# Fitting a nanobody to a PqqD family protein

How can a binder cover oily side chains while satisfying the charges and backbone groups beside them? That is the problem posed by this strand-and-helix surface of a PqqD family protein from Lysobacter daejeonensis. All structures and binding effects here are model predictions, not experimental findings.

Target: MASNAHLSPDVRMQVTGTESVLLDLRSERYFGLNAVGTRVWQLLTANPSLQAAHQAVLQEYEVGADQLAQDMLTLVAQLAEAGLLTLDA

Starting nanobody: QVQLVESGGGLVQAGGSLRLACIASGRTSSINAMAWFRQAPGKEREFVAAIFRSGGNAYYGESVKGRFTISRDNAKNTVYLQMNRLKPEDTAVYFCAASTGGVIDISPSPSYDFWGQGTQVTVSS

Co-folded model of the target and the binder:
């Protein structure tokens, strides 16, 4: 798992229930996040550590640690491909 | 591996309705989002609607908002697209897509992991 994810400063989030919509002000494109993705984004706003976000979500959701790690890697890869965050090596 | 099969397409008069279904099979527990896209001849693929497996919110393209409704039946691994008040400009091949990630990407770029073969919808004037 990459150690840090750095959120783009040009992305705005609007939360609706447990889900959210991200607006990228540079591209003017919208993206939907599910509940876990919304929570991960919020955690990364305060702390870029993916390990810390993983631990926080484990405490909040009933999910296996390995499955969550895989889901988080998929999530951050999708967000990075869309230009919404960057990953450290 | 996941396979997606669309059904319910056909010919319909303007103002009419159709209901599309997309049935997922295989390792469907890994699917986190399902979506509908459409493509008319000579045009780019267009986002139609999407829904998360676990969420209650649905997401729609501007051209279909208020006319189309996406829904899901998790027990059957199926998503539906109810298309009302159809217009000739809704004529397209409709594709089902699925993602293992927690992001709904409405761009024309293919960010979804799995795609169906498509079902034709033709709306006559």

Numbering is sequential along each chain, without an antibody scheme. Initially, the binder's CDR2 loop sits around target Glu19, while CDR3 follows target Arg29 to Asn34 and reaches helical Gln78 and Leu79. Each step makes substitutions in the binder and is compared with the reference, the best design so far.

## Step 1

What do G55R and N57R do in CDR2?

Prediction: They destabilize the complex. Binder Gly55 grazed target Glu19, and binder Asn57 hydrogen-bonded to Glu19 and the Thr16 backbone. Arginine could complement glutamate, yet no reliable pose emerges; the long side chains may not fit.

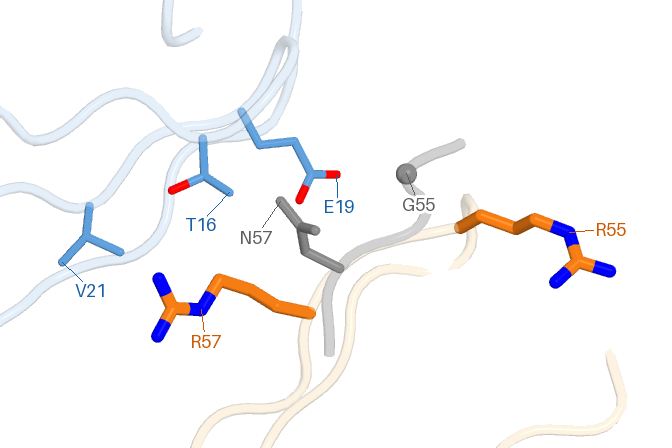
G55R and N57R near target Thr16, Glu19 and Val21, with old side chains gray, new ones orange and target residues blue. Only one of the repeated predictions is pictured each time, with dashes for its possible hydrogen bonds; the discussion ignores those that don't recur across predictions.

## Step 2

What follows from N32H in CDR1 and S111A in CDR3?

Prediction: The complex is stabilized, and this becomes the reference. Neither position had a steady contact; now binder His32 hydrogen-bonds to target Asp71, while binder Ala111 still has none. The bond may help, but neither substitution is tested alone.

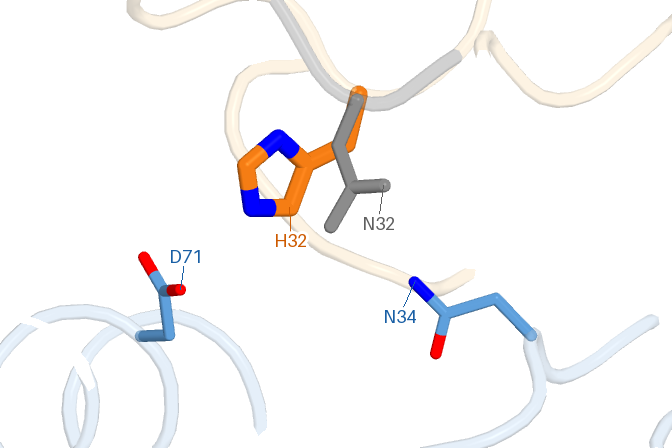
N32H beside target Asn34 and Asp71.

## Step 3

How do F52I in CDR2 and G102L in CDR3 fare?

Prediction: They strongly destabilize the complex. Binder Phe52 lay against target Glu19, Gly32, Leu33 and Asn34, and binder Gly102 paired backbones with Asn34. The variant has no dependable pose, possibly because isoleucine cannot reproduce the flat ring.

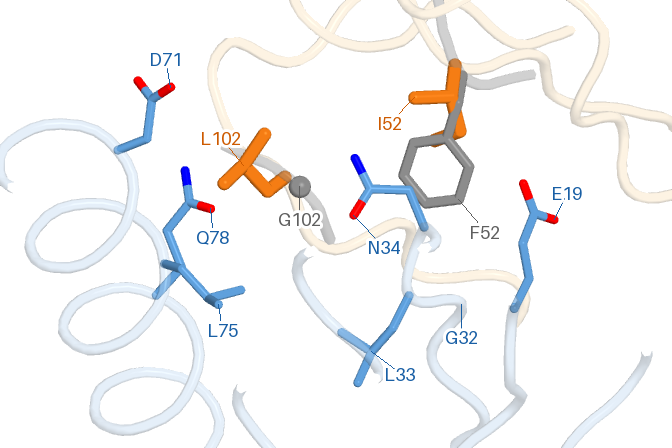
F52I and G102L with target Glu19, Gly32 to Asn34, Asp71, Leu75 and Gln78.

## Step 4

What does V103L change in CDR3?

Prediction: It stabilizes the complex and is carried forward. Like valine, binder Leu103 contacts target Phe31, Leu33 and Leu79, but it adds packing and a backbone hydrogen bond with Gln78. Its extra reach probably fills this oily patch better.

Elsewhere, binder Pro110 meets target Glu81, binder Ala111 bonds to target Gln78, and binder His32 loses its bond.

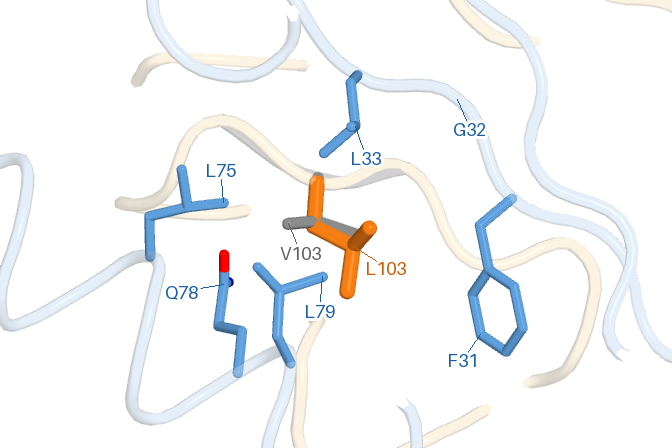
V103L among target Phe31, Gly32, Leu33, Leu75, Gln78 and Leu79.

## Step 5

What is the effect of G102Y?

Prediction: Stability is essentially unchanged, so the reference stays. Binder Tyr102 keeps the backbone bond to target Asn34, packs against Asn34, Val36, Gly37, Asp71 and Leu75, and hydrogen-bonds to Asp71 and Gln78. Binder His32 regains its bond, but lost contacts at binder Pro110 and Ala111 may offset these gains.

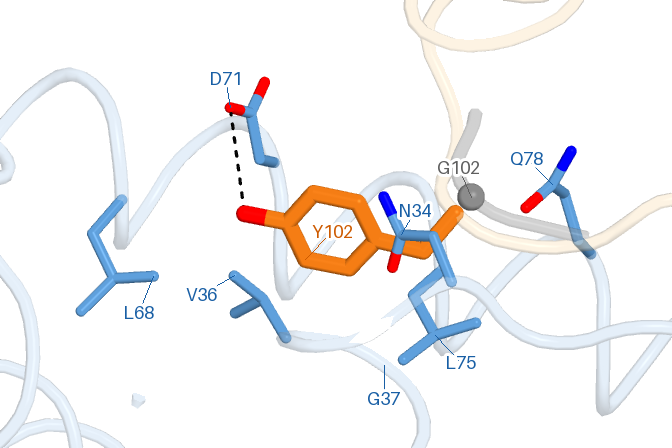
G102Y with target Asn34, Val36, Gly37, Asp71, Leu75 and Gln78.

## Step 6

What happens with F52Q and, in CDR3, D105I?

Prediction: The complex is greatly destabilized. Binder Gln52 trades the ring's packing for a hydrogen bond to target Glu19. Binder Asp105 formed a salt bridge with target Arg29 and touched Phe31; isoleucine instead lies along Gly32 to Asn34. The pose shifts, breaking the hydrogen bonds from binder Asn57 to target Thr16 and binder Tyr59 to target Glu19. Either substitution could be responsible.

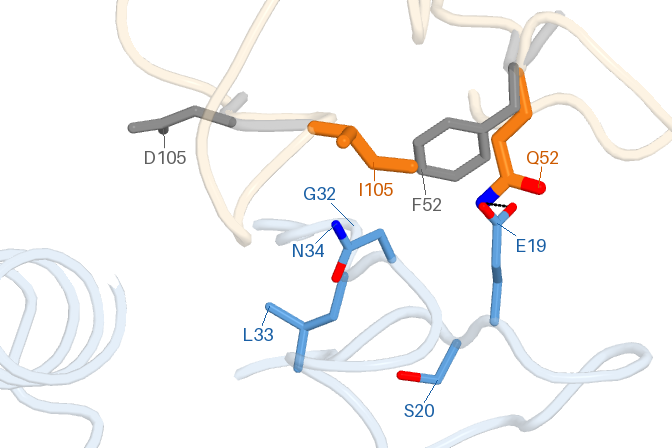
F52Q and D105I near target Glu19, Ser20 and Gly32 to Asn34, with the old binder laid onto the new pose.

## Step 7

How does CDR2 respond to F52N and G56N?

Prediction: Together they sharply destabilize the complex. Binder Asn52 keeps none of the ring's steady contacts, and position 56 moves from brushing target Glu19 to brushing Asn34 and Asp71. The binder repositions, its Lys65 forming a salt bridge with target Glu19, apparently a poor exchange for the original contacts.

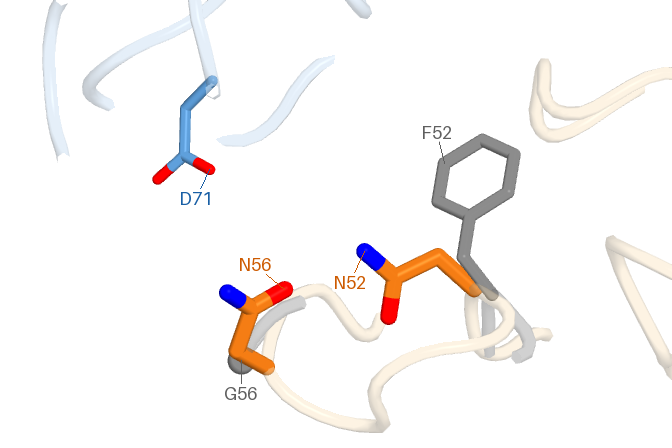
F52N and G56N with target Asp71, the old binder laid onto the new pose.

## Step 8

What about F52L with G102A?

Prediction: Strong destabilization follows. No credible pose remains to preserve binder Phe52's packing or Gly102's backbone bond. Leucine is oily but not flat, which may matter, although alanine's share is unknown.

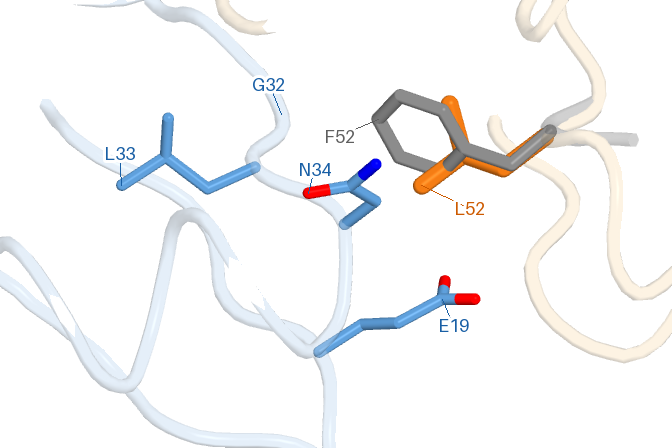
F52L near target Glu19 and Gly32 to Asn34, with the variant laid onto the earlier pose.

## Step 9

What do G102E and L103E do?

Prediction: They severely destabilize the complex, leaving its pose uncertain. Binder Gly102 bonded to target Asn34, and binder Leu103 covered target Phe31, Leu33 and Leu79. Placing negative charges against this oily patch, near target Asp71, is probably costly.

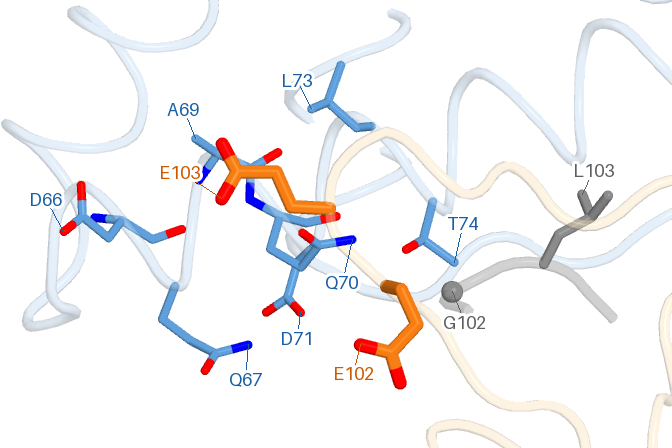
G102E and L103E with target residues from Asp66 to Thr74, the variant laid onto the earlier pose.

## Step 10

How do I104V and I106F affect CDR3?

Prediction: The pair stabilizes the complex and joins the reference. Binder Val104 keeps the backbone bond to target Gly32 and now packs there too. Binder Phe106 retains contact with target Tyr30, adding a backbone bond to it and packing against Phe31. Closer strand pairing and aromatic contact plausibly help, though the credit cannot be divided.

Binder Asn57 also gains a bond to target Thr16, while binder Tyr59 leaves target Gly32.

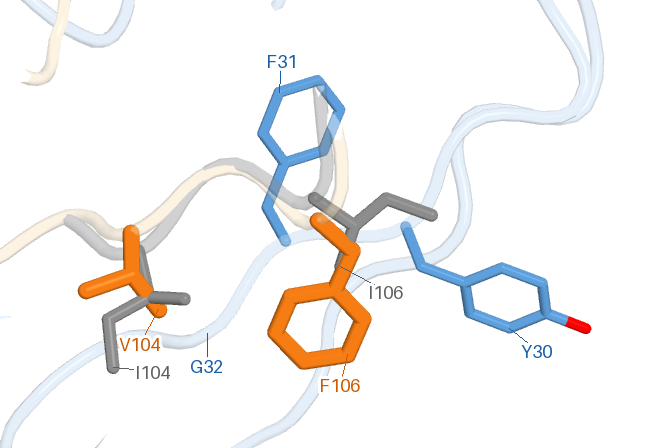
I104V and I106F along target Tyr30, Phe31 and Gly32.

## Step 11

What results from G102A and L103G?

Prediction: The complex is heavily destabilized. Binder Ala102 keeps the bond to target Asn34 and touches Leu75, but binder Gly103 only skims the patch leucine covered. Both backbone bonds to target Gln78 disappear. Uncovering the patch is a likely cause.

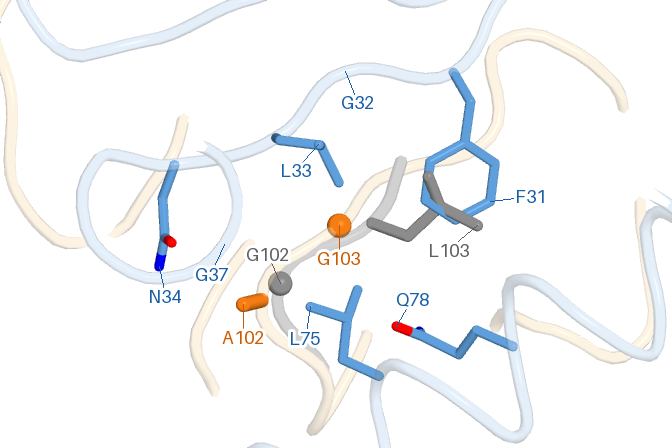
G102A and L103G with target Phe31 to Asn34, Gly37, Leu75 and Gln78.

## Step 12

How does L103V fare in this reference?

Prediction: It destabilizes the complex. Binder Val103 still contacts target Phe31, Leu33 and Leu79 but loses packing and hydrogen bonding with Gln78. Binder His32 regains target Asp71, evidently without compensating. As in step 4, leucine's length appears useful.

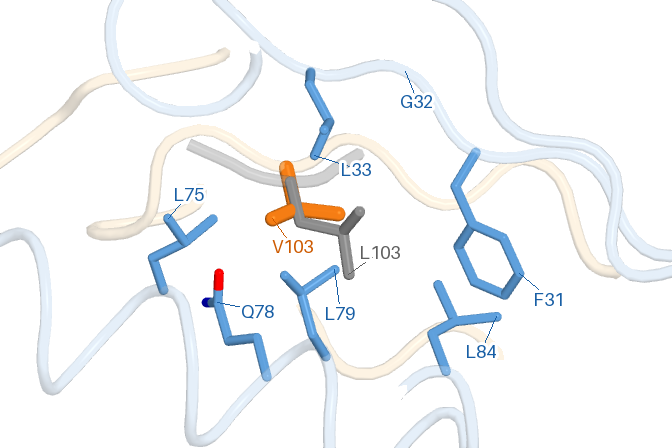
L103V among target Phe31 to Leu33, Leu75, Gln78, Leu79 and Leu84.

## Step 13

What do G102D and P108W bring to CDR3?

Prediction: They bring a large destabilization. Binder Asp102 adds contacts with target Asn34 but loses the bond to Gln78. Binder position 108, previously without steady contact, now grazes target Arg29, and binder Phe52 slips from target Leu33 and Asn34 toward Ser20 and Val21. Repulsion between binder Asp102 and target Asp71 may contribute.

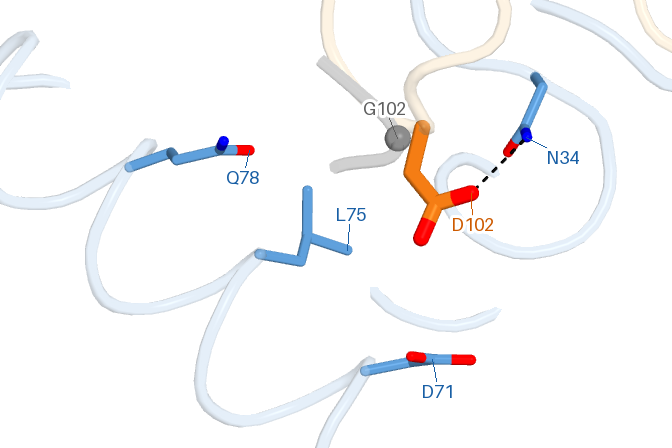
G102D near target Asn34, Asp71, Leu75 and Gln78.

## Step 14

What happens when F52L accompanies F106L?

Prediction: The complex is strongly destabilized, with no trustworthy pose. Binder Phe52 covered target Glu19 and Gly32 to Asn34, while binder Phe106 met target Tyr30 and Phe31. Leucines may cover these surfaces less well than rings do.

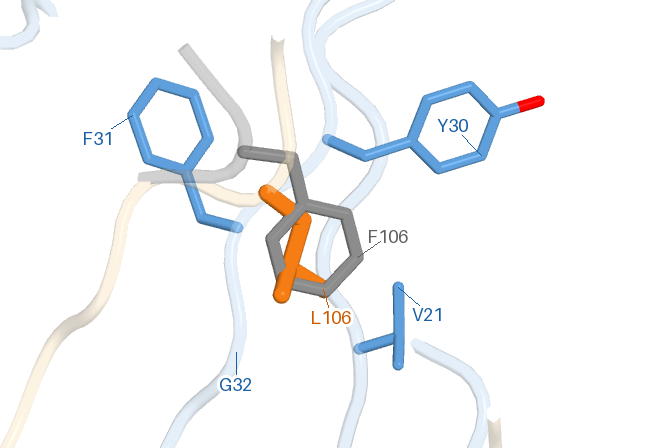
F106L near target Val21, Tyr30, Phe31 and Gly32.

## Step 15

What is the outcome of N57G with F106L?

Prediction: Destabilization is large. Binder Gly57 bonds to target Glu19 through its backbone but loses Thr16, and binder Tyr59 loses its Glu19 bond. Binder Leu106 holds target Tyr30 but releases Phe31. Either the thinner polar network or the reduced packing could matter.

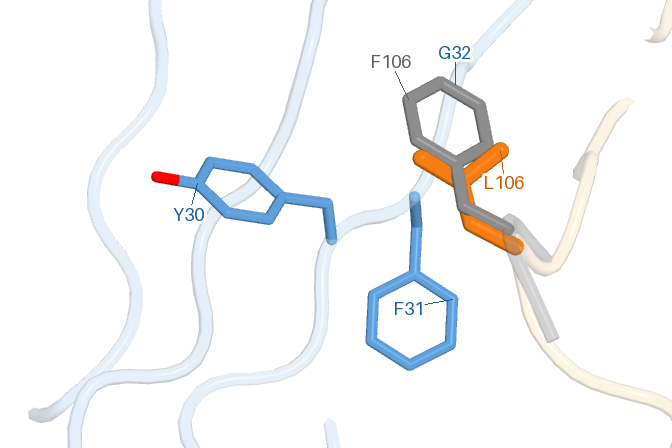
F106L beside target Tyr30, Phe31 and Gly32.

## Step 16

What does G102I do?

Prediction: It greatly destabilizes the complex. Binder Ile102 keeps the bond to target Asn34 and packs against Asn34, Val36, Gly37 and Leu75, yet binder positions 102 and 103 lose their backbone bonds to target Gln78. Tyrosine was tolerated in an earlier reference, so bulk alone seems an unlikely explanation; branching next to the backbone may strain the loop.

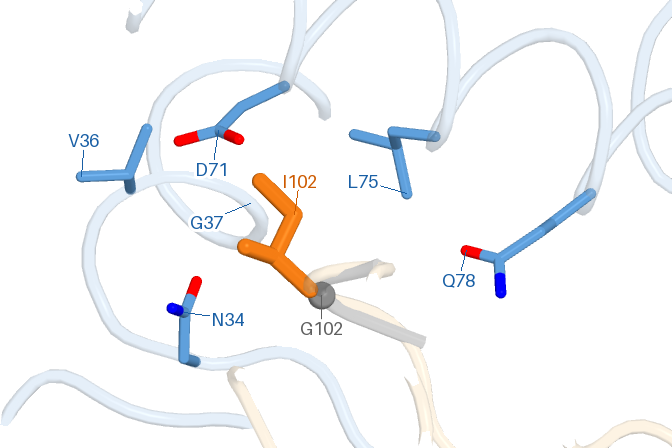
G102I with target Asn34, Val36, Gly37, Asp71, Leu75 and Gln78.

## The resulting design

The best design comes from step 10 and carries N32H, V103L, I104V, I106F and S111A. Its complex is confidently modelled and predicted to be far more stable than the starting one.

Final nanobody: QVQLVESGGGLVQAGGSLRLACIASGRTSSIHAMAWFRQAPGKEREFVAAIFRSGGNAYYGESVKGRFTISRDNAKNTVYLQMNRLKPEDTAVYFCAASTGGLVDFSPSPAYDFWGQGTQVTVSS

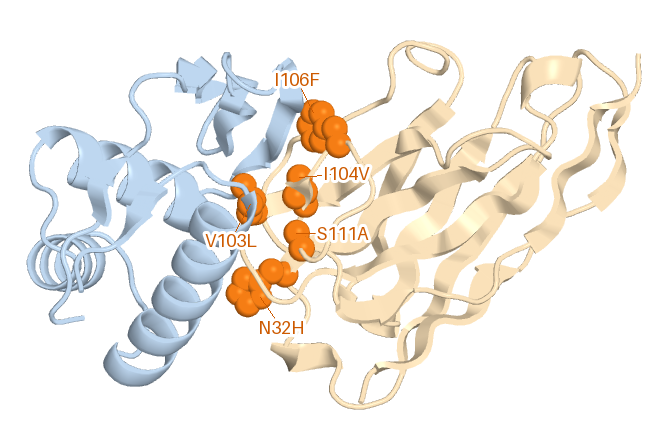
The final complex, with the target pale blue, the binder pale orange and side chains that differ from the start as orange spheres.

## What this target wants

The predictions favor a CDR3 whose backbone, at binder positions 102, 104 and 106, pairs with target Asn34, Gly32 and Tyr30. Binder Leu103 is the best-supported side-chain choice, covering target Phe31, Leu33 and Leu79 while reaching Gln78. Binder Val104 and aromatic Phe106 are favored as a pair. Glycine suffices at binder position 102, where tyrosine is tolerated.

They also favor keeping binder Phe52 over target Gly32 to Asn34, polar binder Asn57 and Tyr59 at target Glu19, and acidic binder Asp105 opposite target Arg29, although these were altered only in pairs or, for Tyr59, never. Binder Ser99 and Ser107, also untested, hydrogen-bond to target Gln78 and Arg29.

In the binder, the predictions argue against isoleucine at 102 and shorter side chains at 103. With less certainty, they disfavor acids at either position, paired arginines at 55 and 57, and removal of the rings at 52 and 106.